Side-chain swaps in a minibinder for a DUF2442 domain-containing protein

The surface the binder covers includes an exposed strand and a cluster of aromatic side chains near the target's N-terminus, several loops, and a stretch rich in acidic residues near its C-terminus. The target is a DUF2442 domain-containing protein from the Terrabacteria group, and the sequence may represent just one domain.

Target sequence: MFEFNGIVYADTPEELLKITEAKVTGRKMMLLTFSSGEQRVFDAEILKGEVFEPLEDDTIFENFTIVHGVITWMNEEIDCAPEYMYDHSYPYSYEELA

Starting binder, 84 residues: SLARLRELRELARAAARRMFRDADELRARGVDVSSMSAVLRITAPDGRVVAEIVIIPDPDSPGYARVRLRLDDGIVMSRWLRLQ

The predicted pose of the binder on its target:
């Protein structure tokens, strides 16, 4: 680990949280599978601001792409951090089905 | 707000470009940072660190890096950047 011109470099990269699969399960609702194998339900109504307003159109919301582990919309004009989606999602409680 | 989100995204892009330029200089000095994570702190005018930009090479996507903006309560931006 060292610093050069105000930037700190480290040999131990942080773990990258990635989305490996996603499914729209309702209006602005997604079931996300993360690189750990964990599944979570994300309610996209939490995404506020002008940049996310196009997602009010169900056709746009449903036409997502996963690019380098990140959910994107509108030809990569809109994206959302996987870490943010994880931290603001609900556990998918399939254990209760057993 | 939207204006703050756009500002933070531009700061992240500027930080990545700065790291990219410094990587060339470091390589000329015999230091290879191409597989390293890089952190740049964003400070308020009073000197308080208010955010960190973290740039992480993605081993599964050669030529790309993840750019994260970290705040006190977690990561608020995480997207890829082509390293060129």
């Amino acid at each position: 680990m060292f610093e050069f011109n105000g930037i700190v470099y480290a040999d131990t990269p942080e773990e990258l949280l990635k989305i490996t699969e996603a499914k729209v399960t309702g209006r602005k609702m997604m079931l996300l599978t993360f690189s750990s194998g964990e599944q979570r339900v994300f309610d996209a109504e939490i995404l506020k601001g002008e940049v996310f307003e196009p997602l009010e159109d169900d056709t746009i919301f449903e036409n997502f792409t996963i690019v380098h582990g990140v959910i994107t919309w509108m030809n990569e004009e809109i994206d959302c951090a996987p870490e943010y989606m994880y931290d603001h999602s609900y556990p998918y409680s399939y254990e209760e089905l057993a | 707000s939207l204006a703050r989100l756009r500002e933070l995204r531009e700061l992240a892009r500027a930080a990545a470009r700065r790291m990219f330029r410094d990587a060339d200089e470091l390589r000329a000095r015999g230091v290879d940072v191409s597989s390293m994570s890089a952190v740049l702190r964003i400070t308020a005018p009073d000197g308080r660190v208010v955010a960190e930009i973290v740039i992480i090479p993605d081993p599964d996507s050669p030529g790309y890096a993840r750019v994260r903006l970290r705040l006190d309560d977690g990561i608020v931006m995480s997207r890829w950047l082509r390293l060129q």

All structures and outcomes here, whether gains, losses or ties, are computational predictions, not measurements. Each round makes swaps in the template, meaning the best design so far, and is judged against it. Swaps always refer to the binder.

Round 1. The binder's loop residue Asp58 rests against the target's Leu16 and forms a salt bridge with its Lys18. What does D58N do?

Result: The variant is expected to be a weaker binder, and the swap is dropped. The binder can no longer be placed reliably on the target. Asparagine has nearly the shape of aspartate but no charge, so the salt bridge probably matters.

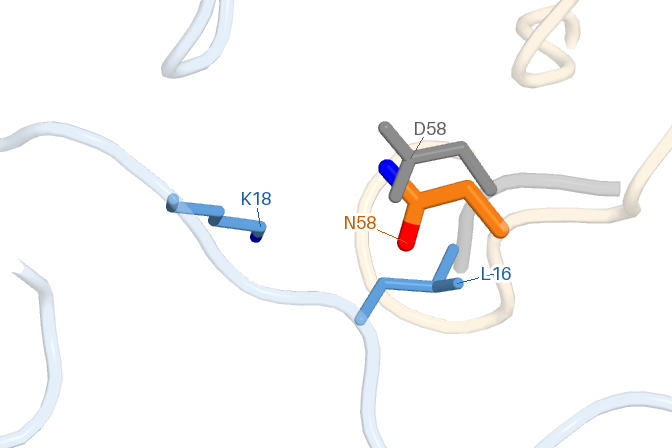
D58N near the target's Leu16 and Lys18, with the old side chain gray, the new one orange and target residues blue. Each close-up shows one of several predicted models, with close polar atoms joined by dashes; the description keeps to bonds found in a majority of the models.

Round 2. Leu40, on the binder's first strand, only grazes the target's Gly6 and Ile7. How does L40Q fare?

Result: It is predicted to boost binding and enters the template. Gln40 just brushes Gly6, and the binder's Arg18 loses a hydrogen bond to the backbone of target Asn5. These contacts do not explain the gain.

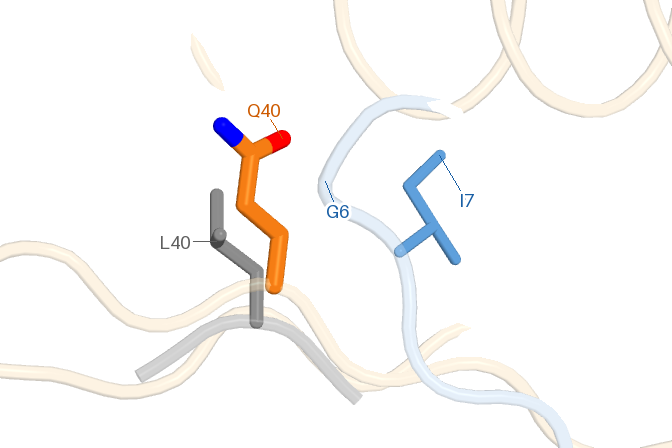
L40Q beside the target's Gly6 and Ile7.

Round 3. Arg68, on the binder's third strand, makes salt bridges with the target's Glu14 and Glu83. What follows from R68Y?

Result: Predicted binding is essentially unchanged, so Arg68 stays. The tyrosine lies against target Ala81 and Glu83 and hydrogen-bonds to the latter. Binder Ser35 and Ser37 gain backbone hydrogen bonds to target Thr12, while binder Ser78 loses its bond to Glu83. The new contacts may roughly offset the lost ones.

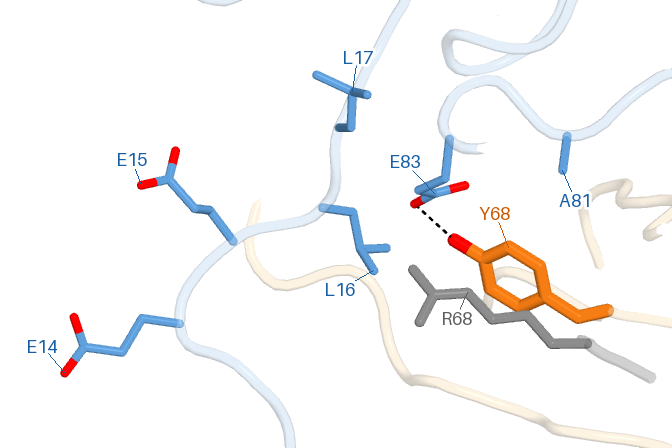
R68Y with target residues including Glu14, Ala81 and Glu83.

Round 4. The binder's Gln40 skims the target's Gly6, while its Asp58 meets target Leu16 and Lys18. What about Q40N + D58W?

Result: This design is predicted to bind much more weakly and is discarded. No dependable bound arrangement emerges. Losing the charge at 58 is a likely cause, as in round 1, though the indole's bulk or the shorter side chain at 40 could contribute.

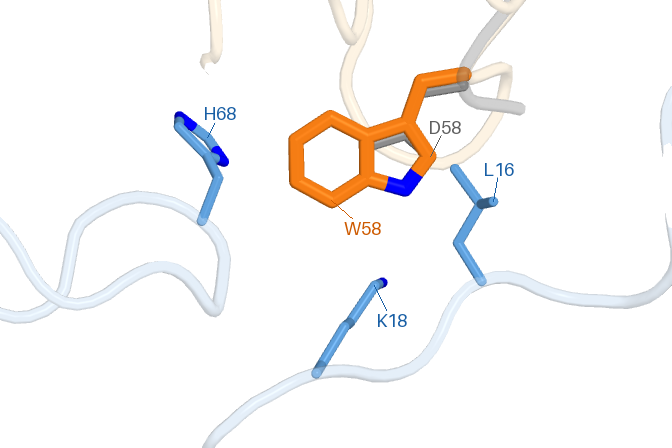
D58W near the target's Leu16, Lys18 and His68.

Round 5. Tyr64, on the binder's third strand, leans on the target's His68. What is the effect of Y64E?

Result: The swap is predicted to diminish binding and is not kept. Glutamate hardly reaches His68, and binder Ser61 and Ser78 lose their hydrogen bonds to target His68 and Glu83. Despite new contacts elsewhere, a broad ring seems to suit the histidine better than a flexible acid does.

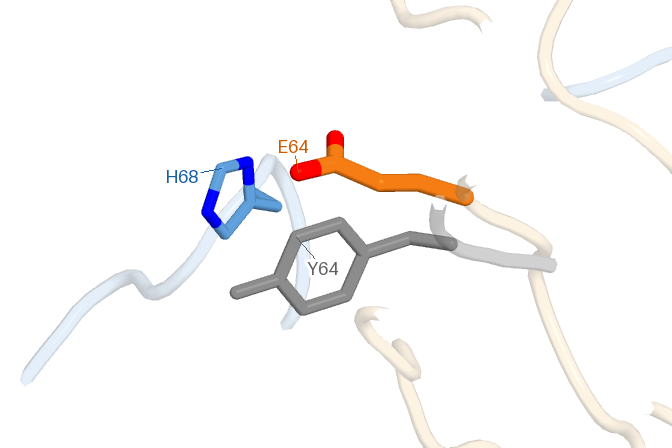
Y64E next to the target's His68.

Round 6. The binder's helix residue Arg18 lightly touches target Asn5 and Ile7, and its Ser37 pairs backbones with target Ala10. Its Trp80, on the fourth strand, covers target Val67, His68 and Val70 and hydrogen-bonds to the Val67 backbone. How does R18G + S37A + W80F compare?

Result: A weaker binder is expected, and the template stands. Gly18 makes no lasting contact, while Ala37 keeps the backbone pairing. Phe80 touches target Val67, His68 and Glu76 but gives up Val70 and the hydrogen bond. Those losses, or glycine loosening the helix, could be responsible.

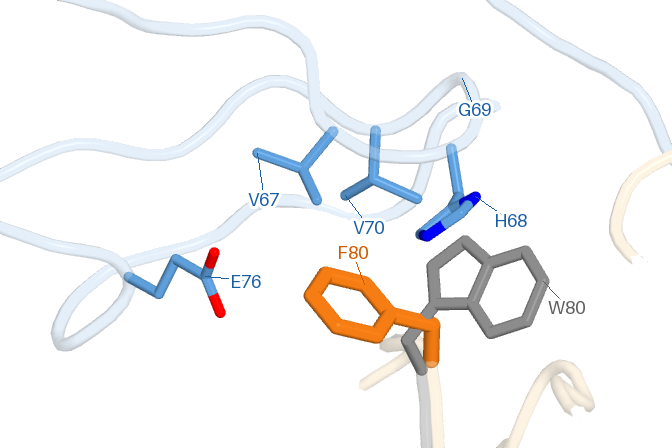
W80F among target residues including Val67, His68, Val70 and Glu76.

Round 7. Ala38, on the binder's first strand, sits against the target's Tyr9. What happens with A38Y?

Result: Binding is predicted to diminish sharply, so alanine stays. The modelled complex has no trustworthy arrangement. Position 38 lies between binder Ser37 and Val39, which pair with the target's strand, and a large ring may disturb that close fit.

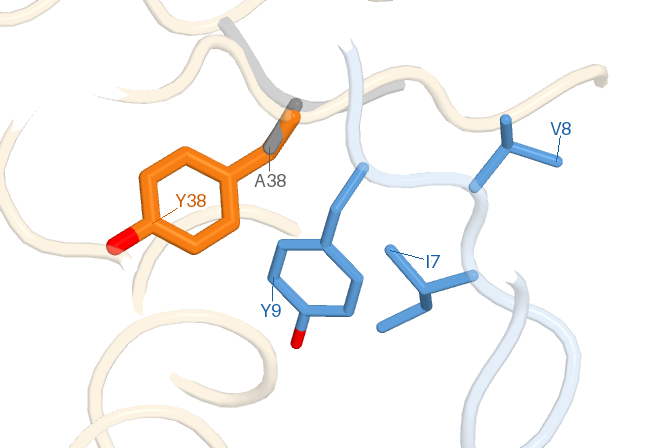
A38Y facing the target's Ile7, Val8 and Tyr9.

Round 8. On the binder's fourth strand, Met77 grazes target Ala81, and Trp80 contacts target Val67, His68 and Val70. What does M77H + W80Y bring?

Result: The pair is expected to make a much stronger binder, and both swaps join the template. His77 reaches the target's Phe52, while Tyr80 keeps His68 and Val70 without the hydrogen bond to Val67. Elsewhere, binder Leu5 and Arg18 pick up target Val51 and Ile7, and binder Leu26 leaves target Phe2. The new ring contact with Phe52 may help, but neither swap is tested alone.

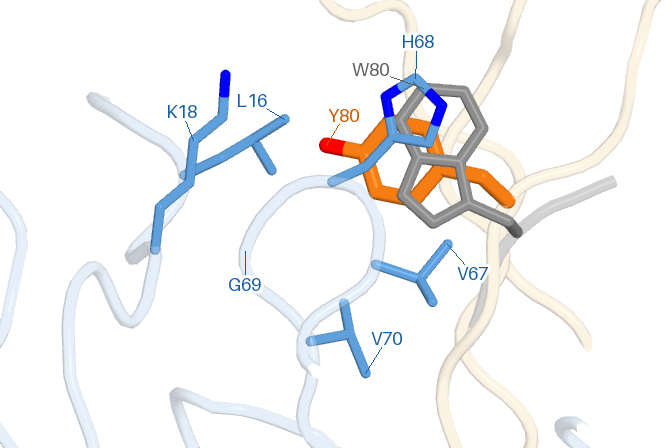
W80Y with target residues including Val67, His68 and Val70.

Round 9. The binder's helix residue Leu26 nestles against target Phe4 and Tyr9, and its His77 against target Phe52. Where does L26A + H77S lead?

Result: The variant is predicted to bind far more weakly and is set aside. Ala26 reaches only Phe4. Ser77 trades Phe52 for a hydrogen bond to target Asp79, and binder Ile75 loses target Leu47 and Tyr84. Smaller side chains probably leave both hydrophobic patches poorly covered.

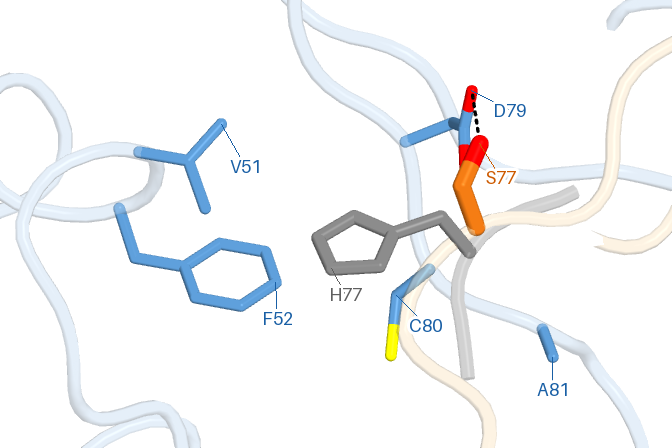
H77S near target residues including Phe52 and Asp79.

Round 10. The binder's Ile56, on the second strand, touches target Leu16. Its Asp58 meets target Leu16 and Lys18, and its Arg68 pairs with target Glu83. How does I56F + D58H + R68E perform?

Result: These swaps are predicted to diminish binding greatly, and none is kept. Phe56 contacts target Thr12 as well as Leu16, but His58 scarcely meets Lys18, and binder Asp60 also loses its salt bridge to that lysine. Glu68 puts a negative charge beside Glu83. Lost attraction and added repulsion are plausible causes.

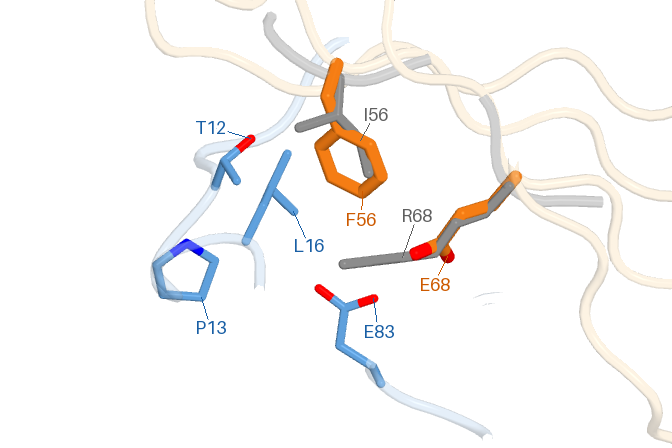
I56F and R68E with the target's Thr12, Pro13, Leu16 and Glu83.

Round 11. Met19, in the binder's helix, lies against the target's Tyr9. What comes of M19Y?

Result: A much weaker binder is expected, so methionine remains. Tyr19 still touches Tyr9, and some contacts even appear elsewhere, which leaves the drop unexplained. A rigid ring may fit this space less well than a flexible chain.

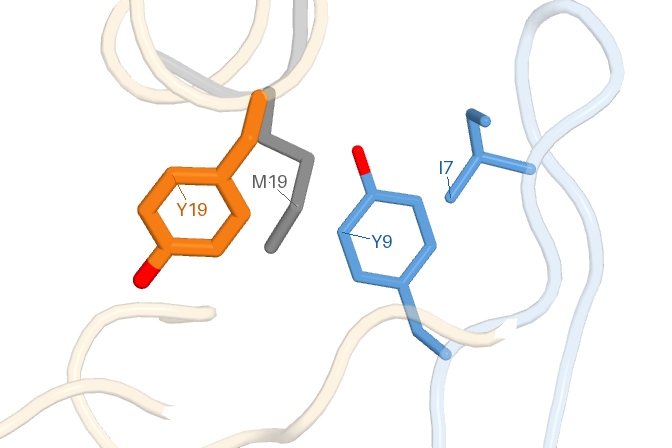
M19Y beside the target's Ile7 and Tyr9.

Round 12. In the binder's helix, Arg9 forms a salt bridge with target Asp79 and a hydrogen bond to the backbone of target Glu77. Binder Met19 touches target Tyr9, and binder Leu26 touches target Phe4 and Tyr9. What does R9H + M19F + L26M do?

Result: Predicted binding is far weaker, and the template is retained. His9 loses both of arginine's interactions. Phe19 keeps Tyr9, and Met26 adds target Phe2 to leucine's contacts. The lost salt bridge is one suspect, and a ring at 19, as in round 11, is another.

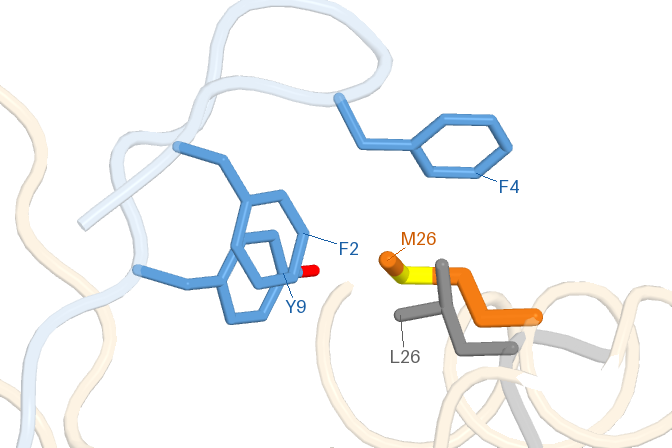
L26M against the target's Phe2, Phe4 and Tyr9.

Round 13. The binder's Arg6, in the helix, and Asp60, in a loop, form salt bridges with target Glu77 and Lys18 respectively. Its His77 touches target Phe52. What about R6Y + D60A + H77F?

Result: The design is predicted to bind much more weakly and goes no further. Tyr6 has no steady partner, Ala60 hardly meets Lys18, and Phe77 leaves Phe52, only brushing target Asp79 and Ala81. The missing charge pairs may account for much of the loss, though the swaps cannot be separated.

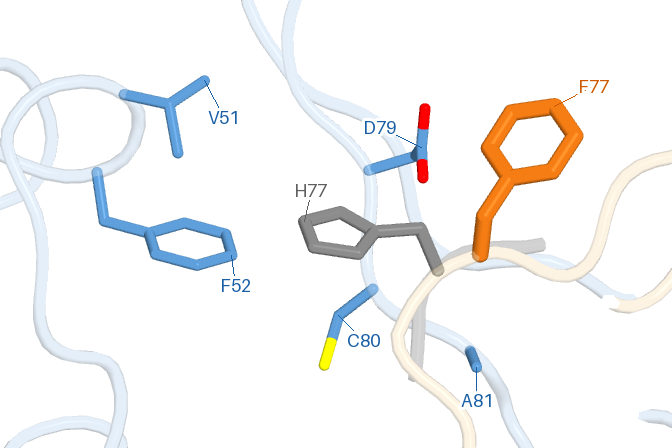
H77F near target residues including Phe52, Asp79 and Ala81.

Round 14. The binder's N-terminal Ser1 skims target Glu50 and Val51, and its helix residue Glu25 rests on target Phe4. How does S1R + E25Q turn out?

Result: A far weaker binder is expected, and both swaps are dropped. Arg1 and Gln25 make the same contacts as the residues they replace, so the interface offers no clear explanation.

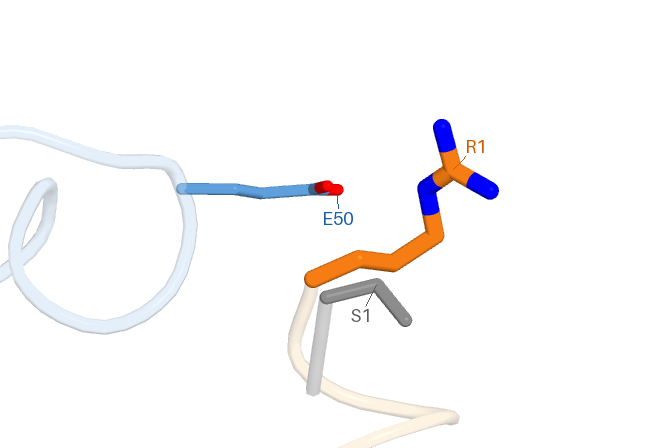
S1R near the target's Glu50.

Round 15. The binder's helix residue Asp22 touches target Phe4 and hydrogen-bonds to target Asn5. Binder Ala38 now grazes target Ile7 and Val8, and binder Tyr80 covers target His68 and Val70. What follows from D22G + A38W + Y80H?

Result: The combination is predicted to diminish binding steeply and is not adopted. Gly22 loses the hydrogen bond, Trp38 presses against Ile7, and His80 keeps His68 but not Val70. Bulk at 38 echoes round 7, although any of these swaps could contribute.

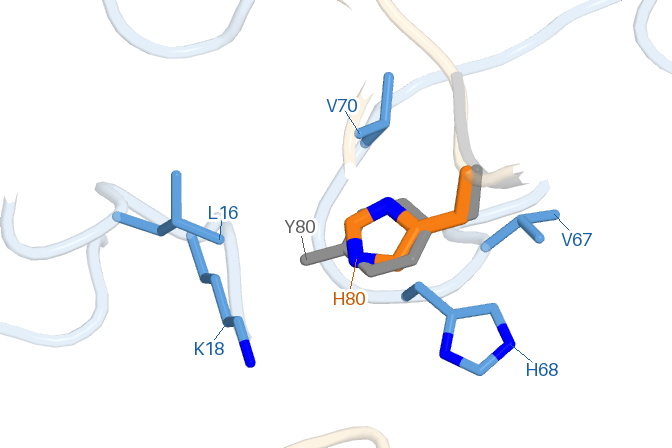
Y80H with target residues including His68 and Val70.

Round 16. The binder's Asp22 meets target Phe4 and Asn5. On its fourth strand, Ile75 contacts target Leu47, Phe52 and Tyr84, while Ser78 touches target Ala81 and makes a backbone hydrogen bond to target Asp79. What does D22N + I75M + S78A do?

Result: The variant is predicted to bind more tightly and becomes the template. Asn22 keeps aspartate's contacts and adds hydrogen bonds to target Tyr9 and the Phe4 backbone, plausibly because an amide can donate as well as accept. Met75 covers the same patch as isoleucine, Ala78 adds target Val70, and binder His77 gains hydrogen bonds to Asp79. No single swap can be credited.

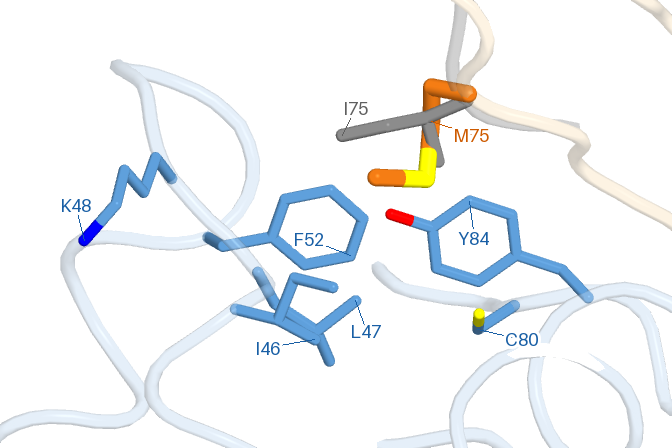
I75M among target residues including Leu47, Phe52 and Tyr84.

That design is the best overall, carrying D22N + L40Q + I75M + M77H + S78A + W80Y. It is expected to be a much stronger binder than the starting design, and its interface is modelled with confidence.

Final binder: SLARLRELRELARAAARRMFRNADELRARGVDVSSMSAVQRITAPDGRVVAEIVIIPDPDSPGYARVRLRLDDGMVHARYLRLQ

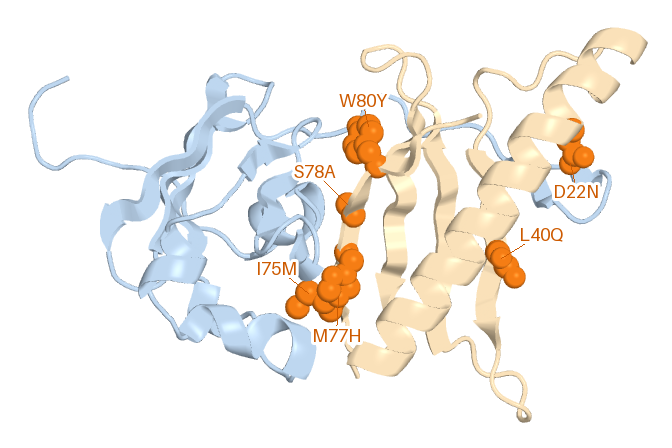
The whole final complex, with the target pale blue, the binder pale orange and side chains that differ from the start as orange spheres.

What does this target want from a binder? At its aromatic cluster of Phe2, Phe4 and Tyr9, the predictions favor nonpolar cover from binder Leu26, Val33 and Met36, with a hydrogen-bonding amide at 22. Binder residues 37 and 39 pair backbones with the target's strand, with a small alanine between them. Glutamine is preferred to leucine at 40, for unclear reasons.

Along the binder's fourth strand, the favored combination is Met75 and His77 at the target's Phe52 patch, with Ala78 and Tyr80 near target Val70. Rings at binder positions 64 and 80 suit target His68. The predictions also favor matched charges: binder Asp58 and Asp60 for target Lys18, binder Arg9 for target Asp79, and binder Arg66 and Arg68 for target Glu83, although tyrosine does about as well at 68.

The predictions argue most directly against removing the charge at binder position 58, putting large rings at 19 or 38, and placing an acid at 64. Shrinking 26 or 77 and putting an acid at 68 also look unfavorable, though these appear only alongside other swaps.